# Fitting an antibody to a PqqD family protein

The target is a PqqD family protein from Acidobacteriota, possibly one domain of it. Its binding site spans strands, loops and parts of helices, and the binder is an antibody Fv.

Target: MNSFPDEAFLAVVPFQALSSEPGEDGTVVLIRPKILSKRWTWLLRMMKKPNYRVKLDARGTAVWQACDGVRTVAEVAQVVAEAFPGEPDAIHRTALFIRELARGQFINLFHRPDPLS

Starting design: VH: EVQLVESGGGVVQPGGSLRLSCAASGFTLNNNFMHWVRQAPGKGLEWVSVILAGTGRTYYADSVKGRFSISRDDSKNSLYLQMNSLRTEDTALYYCAKETFAEIDDDGFVEYFIDVWGQGTTVTVSS VL: QSVLTQPPSASGTPGQRVTISCSGSSSNIRRLYMNWYQQLPGTAPKLLIYSNNNRASGVPDRFSGSKSGTSASLAISGLQSEDEADYYCAARIRPAEMVFGGGTKLTVL

Here is the predicted structure of the unmutated complex.
């Protein structure tokens, strides 16, 4: 697996599927249940702290807010690069961040690309 | 028990407006993608609009874009469809529908489907 | 290309197996998760099959779904008179858009 986005991933559409709360200075805090399995979600009612809470900085908030279910990864990265000009390697770093949010199930990805042939 | 109950349908002249309501029970509406789907008499199902969970972003079929507005009121657990500039081709039974997902894979890819439908409310646009 | 195409009608006799197809372009349906809805006369649609081949809760096992290449299929074995209904394939083609097939009217002879 590539550690960097390839052209196929740049065409993937990310979107928010979980709740967030306002953070400081216009940032957001992402709220994710610790158990996402539909079979075992009833266990959440037994937990004292059922959610992970992840504070985003200004750049992370911009990425999160741009994941609207219409923009591709490439388009999200462009919006963020325009909002934070002068950052080196901004497109690749944004794509990596989107991958990490998706692996953590803070966002969802739409339509897995076809396997390489 | 998950239920969706639509209301607000009626008879209206072309160019008129109507607001549909959908009361949800048994689940938290703003944690789900919510749809309006319509069915003209004797015709098939046609997707109209969606409001996304969390952010509340909204999207529309081209046939209604600019005329219809989907919204929700979280305090009432209710979904709405404001229909303006109605046309005779908007005559249909309008369903409220709840969407869910089956599985999220290790990379974050997800499969969506509508799992619950209301019984619909009828809109008739005629002169 | 993005349109899901179903035959407008299908028929069978009680006890037989009937298959309803749903097709589109290879790029449209190959990556799609196909769902199937049953609409009995005068009622709201009801979920039968989700994610190509999973039966919804309470759906008899004589209903099955499959997808192969550019086509999806709903199969009904042991056809019964109460299966007379309209059947729709559907898919979420983007997070912001859902599409329905044109529907198939199943007649039980």
């Amino acid at each position: 697996m590539n550690s960097f986005p390839d052209e196929a991933f740049l065409a993937v559409v990310p979107f928010q599927a979980l709740s967030s709360e306002p953070g400081e200075d216009g940032t957001v805090v992402l709220i994710r249940p610790k158990i996402l399995s539909k079979r075992w979600t009833w266990l959440l009612r037994m937990m004292k702290k059922p959610n992970y809470r992840v504070k985003l900085d200004a750049r992370g908030t911009a990425v999160w807010q741009a994941c609207d279910g219409v923009r591709t990864v490439a388009e999200v990265a462009q919006v963020v690069a325009e909002a934070f000009p002068g950052e080196p390697d901004a497109i690749h770093r944004t794509a990596l961040f989107i991958r990490e949010l998706a692996r953590g199930q803070f966002i969802n990805l739409f339509h897995r690309p076809d396997p390489l042939s | 028990e998950v239920q969706l109950v639509e209301s607000g349908g009626g008879v209206v002249q072309p160019g008129g407006s109507l607001r549909l309501s959908c009361a949800a029970s048994g689940f938290t509406l703003n944690n789900n993608f919510m749809h309006w789907v319509r069915q003209a008499p004797g015709k098939g199902l046609e997707w109209v609009s969606v409001i996304l969970a969390g952010t509340g972003r909204t999207y529309y079929a081209d046939s209604v874009k600019g005329r219809f507005s989907i919204s929700r009121d979280d305090s009432k657990n209710s979904l709405y469809l404001q229909m303006n500039s109605l046309r005779t081709e908007d005559t249909a039974l309008y369903y409220c529908a709840k969407e869910t997902f089956a599985e999220i894979d290790d990379d974050g890819f997800v499969e969506y489907f509508i799992d619950v439908w209301g019984q619909g409310t009828t809109v008739t646009v005629s002169s | 290309q993005s349109v899901l195409t179903q035959p407008p009608s299908a028929s069978g006799t009680p006890g037989q197996r009937v298959t309803i197809s749903c097709s589109g372009s290879s790029s449209n349906i190959r990556r799609l998760y196909m769902n199937w809805y049953q609409q009995l006369p005068g009622t709201a649609p009801k979920l039968l099959i989700y994610s190509n081949n999973n039966r919804a809760s309470g759906v008899p096992d004589r209903f099955s779904g499959s997808k192969s290449g550019t086509s999806a299929s709903l199969a009904i074995s042991g056809l019964q008179s109460e299966d007379e209904a309209d059947y729709y394939c559907a898919a979420r083609i983007r997070p912001a858009e859902m599409v329905f097939g044109g529907g198939t009217k199943l007649t039980v002879l």

Every structure and outcome here comes from computer prediction, with nothing measured in a lab. Binder residues are marked VH or VL, and unmarked residues belong to the target. Numbering is sequential along each chain. Each candidate is compared with the parent sequence, the best design so far.

## CDR-H2 and its neighbouring loops

Can you tell me whether VH Tyr59→Ser with VL Ile93→Ser improves or worsens binding? The tyrosine hydrogen-bonds to the Asp68 backbone, and the isoleucine grazes Phe110 and His111.

Prediction: It worsens binding, and no reliable pose emerges. Serine is probably too short to replace the tyrosine's bond, though either mutation could be responsible.

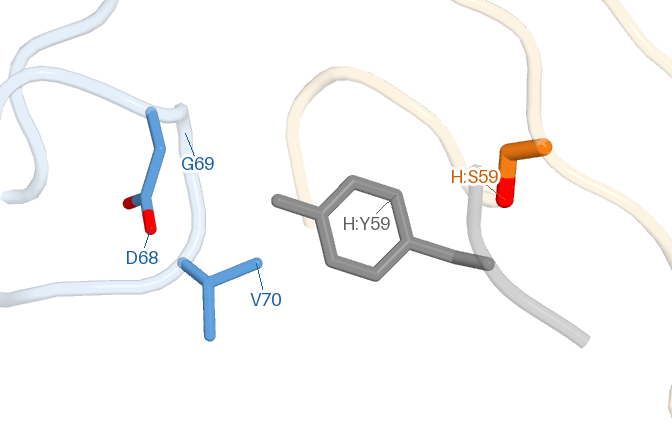
VH Tyr59→Ser near Asp68, Gly69 and Val70, with the old side chain gray, the new one orange and target residues blue. The close-ups each come from a single predicted structure, whose polar contacts are dashed; the text goes by what most predictions agree on, which may be fewer bonds.

Is VH Arg57→Asn with VH Asp105→Asn worth making? The arginine bonds to the Gln65 backbone and rests against Asp68, while the aspartate forms a salt bridge with Arg112.

Prediction: Probably not, as binding falls. The pose is uncertain, but both mutations remove a charge that complements the nearby target surface.

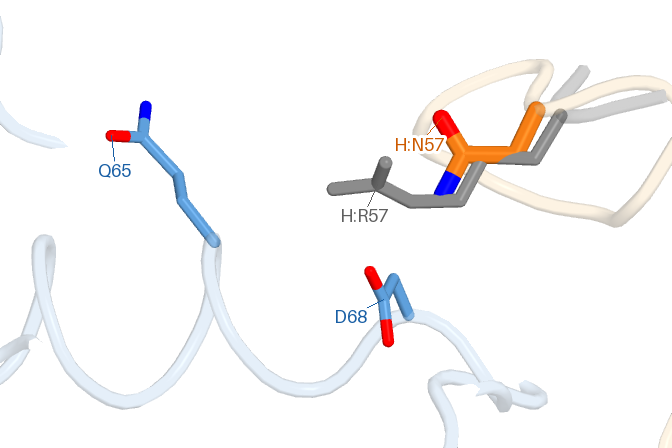
VH Arg57→Asn beside Gln65 and Asp68.

Does the candidate with VH Phe101→Tyr and VH Asp106→Tyr bind more tightly than the parent sequence? The phenylalanine packs against Lys38 and bonds to it through its backbone. The aspartate brushes Arg103.

Prediction: No, less tightly. With no dependable pose, one guess is that a bulky ring suits Arg103 less than a small acid does.

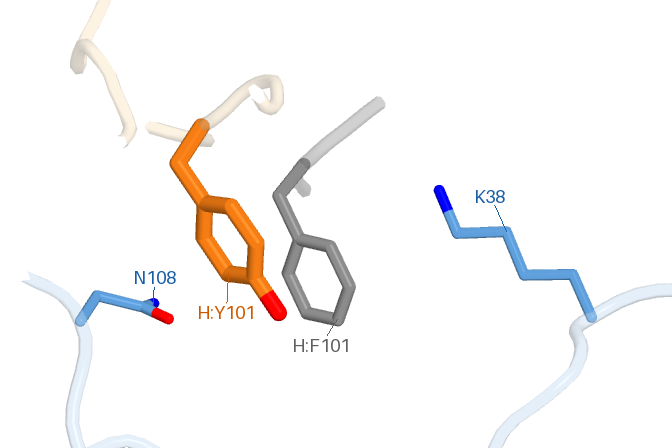
VH Phe101→Tyr with Lys38 and Asn108.

Does the antibody bind better with VH Gly54→Phe and VH Phe101→Val? The glycine has no lasting contact, and the phenylalanine still engages Lys38.

Prediction: Yes, better, and this becomes the parent sequence. VH Phe54 packs against Leu18, VH Val101 only skims Lys38, and VL Arg31 leaves Asp114. The new hydrophobic contact may outweigh those losses, although neither mutation is tried alone.

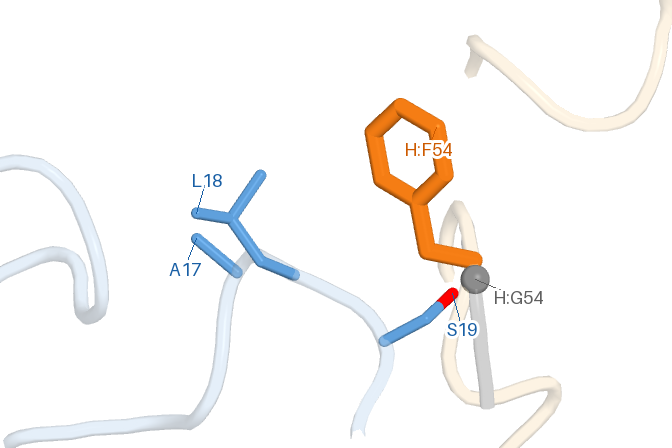
VH Gly54→Phe beside Ala17, Leu18 and Ser19.

## CDR-H3 and the light chain

What's the verdict on VH Val110→Pro with VL Arg92→Lys? The valine sits against Phe15 and Asn108, and the arginine against Phe110.

Prediction: Unfavourable, with much weaker binding and no trustworthy pose. In the starting design, the valine's backbone also pairs with Leu109. Proline lacks an amide hydrogen and could disrupt that pairing, while lysine loses arginine's flat stacking group.

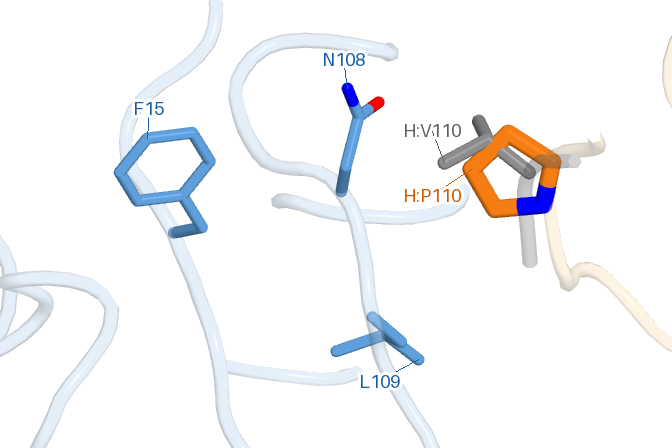
VH Val110→Pro near Phe15, Asn108 and Leu109.

Do VH Asp107→Tyr and VL Pro95→Asp improve or worsen binding? The aspartate forms a salt bridge with Arg103, hydrogen-bonds to Ser3 and touches Phe4. The proline nestles among Val13, Phe15, Gly69 and Phe110.

Prediction: They worsen it greatly, leaving the pose unresolved. Losing a salt bridge and pushing a charge into a hydrophobic patch could each be costly.

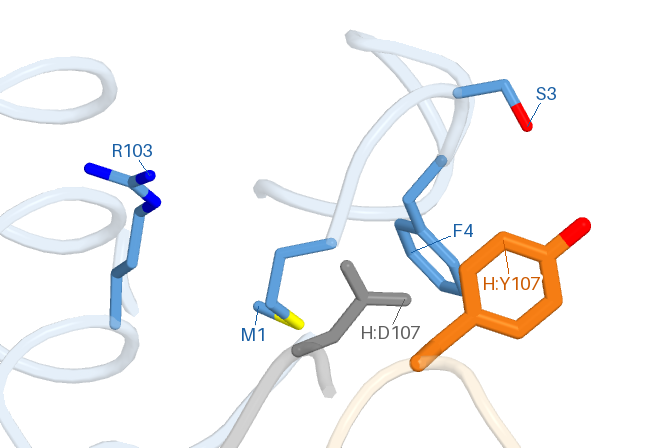
VH Asp107→Tyr with Met1, Ser3, Phe4 and Arg103.

## Around the rim

Is VH Thr55→Val with VL Asn28→His worthwhile? The threonine leans on Gln16, and the asparagine has no steady partner.

Prediction: Not for binding, which stays about the same. Valine keeps the Gln16 contact, suggesting the hydroxyl is dispensable, and histidine finds no partner. VH Asp107 loses its Ser3 bond at no apparent cost.

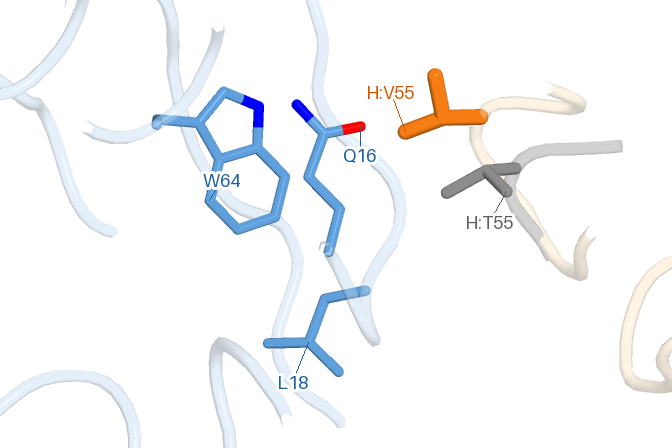
VH Thr55→Val near Gln16, Leu18 and Trp64.

Do VL Asn28→Tyr and VL Ile93→Asn give tighter binding? The asparagine makes no regular contact, and the isoleucine lightly touches Phe110 and His111.

Prediction: No, far weaker, with no reliable pose. Such sparse contacts do not explain the drop. Both polar replacements of VL Ile93 appear in weaker candidates, so it may support its loop's shape.

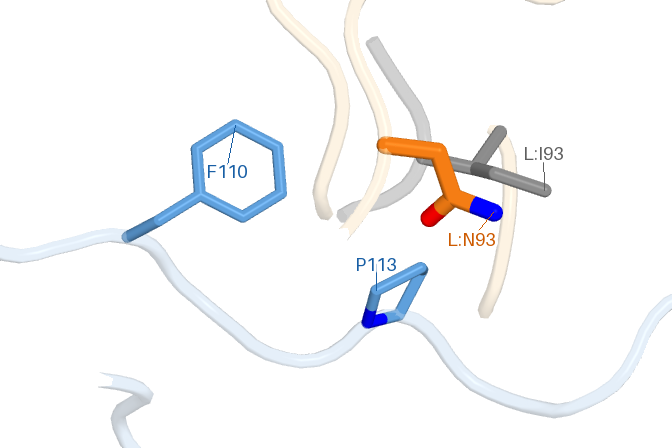
VL Ile93→Asn beside Phe110 and Pro113.

Is binding better with VH Ile104→His and VH Val110→Leu? The isoleucine grazes Gln105 and Asn108, and the valine contacts Phe15 and Asn108.

Prediction: No, worse. Histidine makes no steady contact, and leucine keeps Asn108 but loses Phe15. VH Tyr112 gains packing against Asn108, while the Ser3 bond goes. Valine's compact, strand-favouring shape may fit better here.

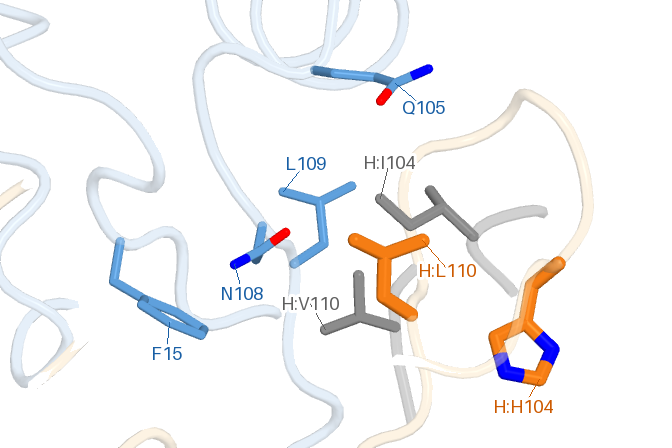
VH Val110→Leu and VH Ile104→His with Phe15, Gln105, Asn108 and Leu109.

What's the verdict on VH Thr55→Asn with VH Ile104→Val? The threonine rests on Gln16, and the isoleucine brushes Gln105 and Asn108.

Prediction: Neutral, with binding essentially unchanged. Asparagine bonds to the Gln16 backbone, and valine keeps the light contacts. VH Phe54 gains a backbone bond to Ser19, but VH Arg57 stops packing against Asp68, so the changes may cancel.

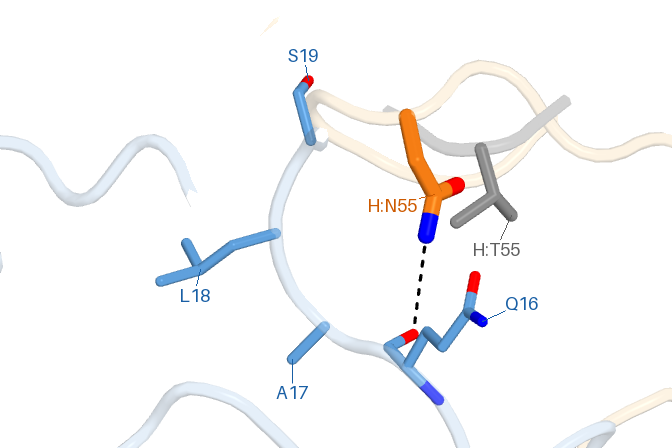
VH Thr55→Asn along Gln16, Ala17, Leu18 and Ser19.

Do VH Val101→Ile and VL Arg94→Leu help or hurt? The valine skims Lys38, and the arginine skims Phe110.

Prediction: They hurt binding. Isoleucine still grazes Lys38, while leucine faintly touches Val13, Gly69, Phe110 and Arg112. The Ser3 bond is lost, but that also happens in a neutral candidate, so the contacts leave this result unexplained.

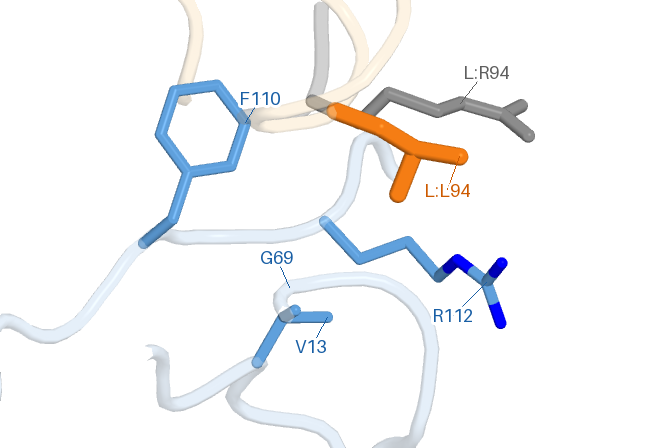
VL Arg94→Leu among Val13, Gly69, Phe110 and Arg112.

## The strand leading into His111

Is VH Phe109→Tyr with VL Arg92→Phe worth trying? The phenylalanine lies against Phe4, Val12, Leu109 and His111, and the arginine against Phe110.

Prediction: Probably, yes. Binding improves, and both mutations carry forward. Tyrosine trades Phe4 for Arg112, VL Phe92 packs against Phe110, and VL Tyr33 now meets His111, though the Ser3 bond disappears. Closer aromatic packing is a plausible reason, with the credit undivided.

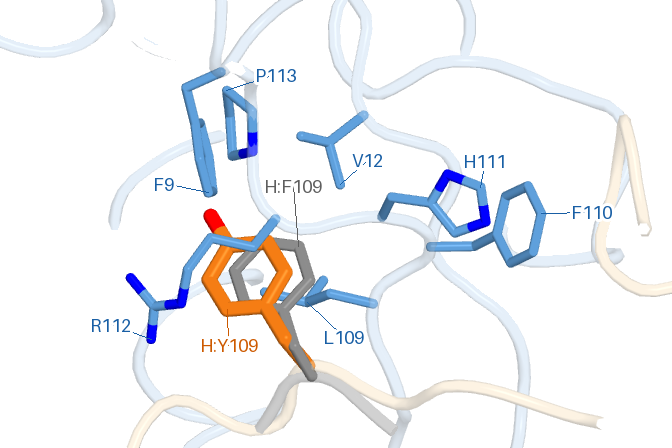
VH Phe109→Tyr near Val12, Leu109, His111 and Arg112.

Does the candidate with VH Asp106→Tyr and VH Gly108→Glu bind more tightly? The aspartate brushes Arg103, and the glycine pairs with Leu109, backbone to backbone.

Prediction: No, much less tightly, and its pose is uncertain. Glycine may permit a turn or close approach that glutamate cannot. However, the tyrosine also appears in an earlier weakened candidate and may contribute.

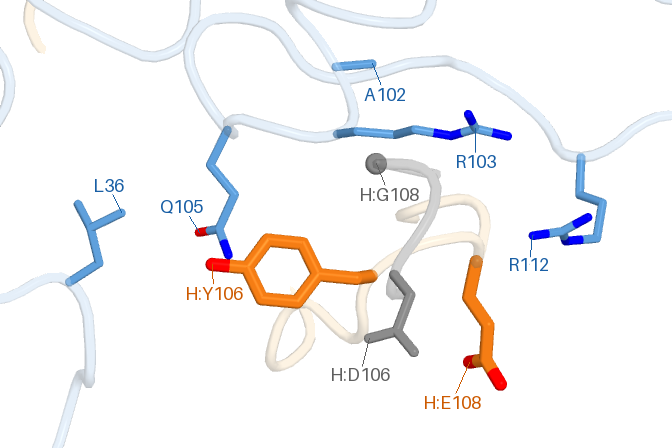
VH Gly108→Glu and VH Asp106→Tyr near Arg103, Gln105 and Arg112.

Does the antibody bind better with VH Asp105→Asn and VL Tyr33→Val? The aspartate forms a salt bridge with Arg112, and the tyrosine packs against His111.

Prediction: No, far worse, with no dependable pose. Both candidates that neutralise VH Asp105 decline, suggesting that its charge matters. Valine may also be too short to reach His111.

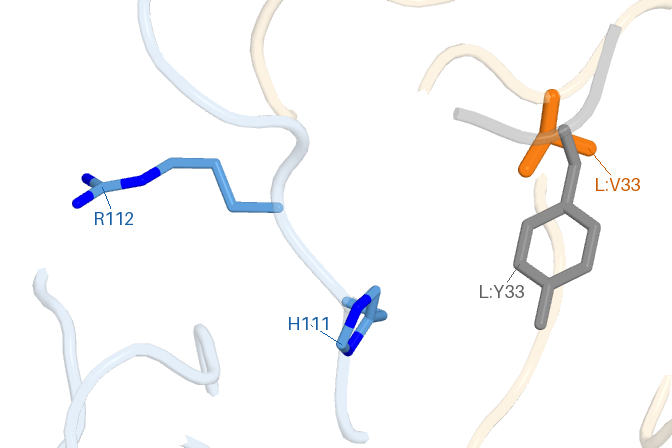
VL Tyr33→Val beside His111 and Arg112.

What's the verdict on VH Phe33→Gln with VL Tyr33→Leu? The phenylalanine contacts Phe15, and the tyrosine contacts His111.

Prediction: Favourable. Binding improves, and both mutations are kept. Glutamine only grazes Phe15, leucine retains His111, and VL Ala96 gains a backbone bond with Gly69. Trimming the two rings may let CDR-L3 settle closer.

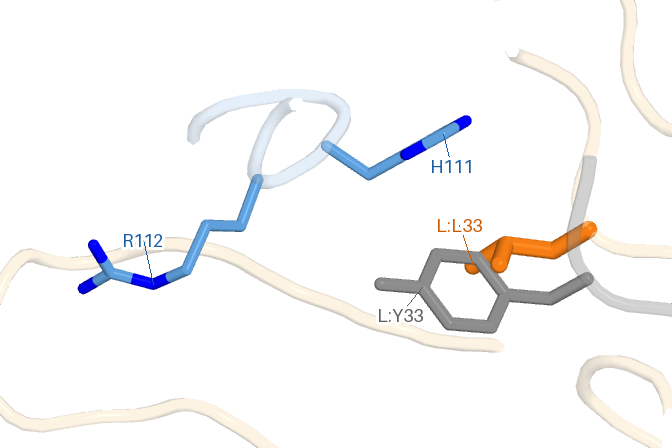
VL Tyr33→Leu beside His111 and Arg112.

## The whole interface

That candidate is the best overall, with a confidently modelled interface and far better predicted binding than the start. It carries VH Phe33→Gln, Gly54→Phe, Phe101→Val and Phe109→Tyr, plus VL Tyr33→Leu and Arg92→Phe.

Final design: VH: EVQLVESGGGVVQPGGSLRLSCAASGFTLNNNQMHWVRQAPGKGLEWVSVILAFTGRTYYADSVKGRFSISRDDSKNSLYLQMNSLRTEDTALYYCAKETVAEIDDDGYVEYFIDVWGQGTTVTVSS VL: QSVLTQPPSASGTPGQRVTISCSGSSSNIRRLLMNWYQQLPGTAPKLLIYSNNNRASGVPDRFSGSKSGTSASLAISGLQSEDEADYYCAAFIRPAEMVFGGGTKLTVL

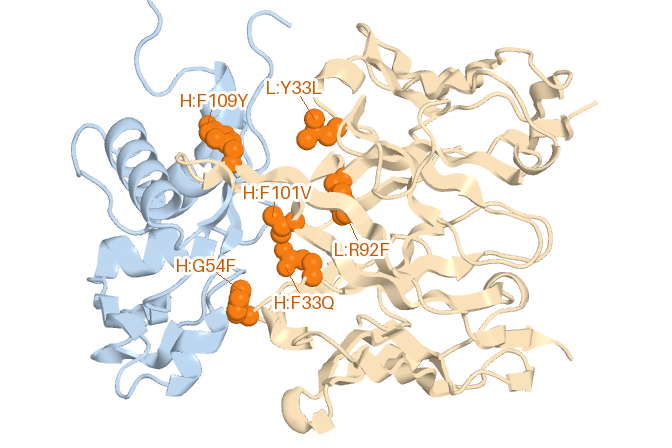
The final complex, with the target pale blue, the binder pale orange and side chains that differ from the start as orange spheres.

Because mutations come in pairs, preferences at single positions remain inferences. The predictions favour a core in which VH Gly108 and VH Val110 pair with the Leu109 backbone. Around it, they favour aromatics at VH 109 against Val12 and His111, VL 92 against Phe110, and VH 54 against Leu18. VL Pro95 fills the hydrophobic patch by Phe15, and leucine at VL 33 suffices for His111.

They also favour acids at VH 105 and 107 facing Arg112 and Arg103, and the long donors VH Arg57 and VH Tyr59 reaching the backbone at Gln65 and Asp68. VH 55 tolerates threonine, valine or asparagine. The changes to avoid, by these predictions, are removing those charges or donors, enlarging VH 106, 108 or 110, putting proline in the paired backbone, and making VL 93 or 95 polar.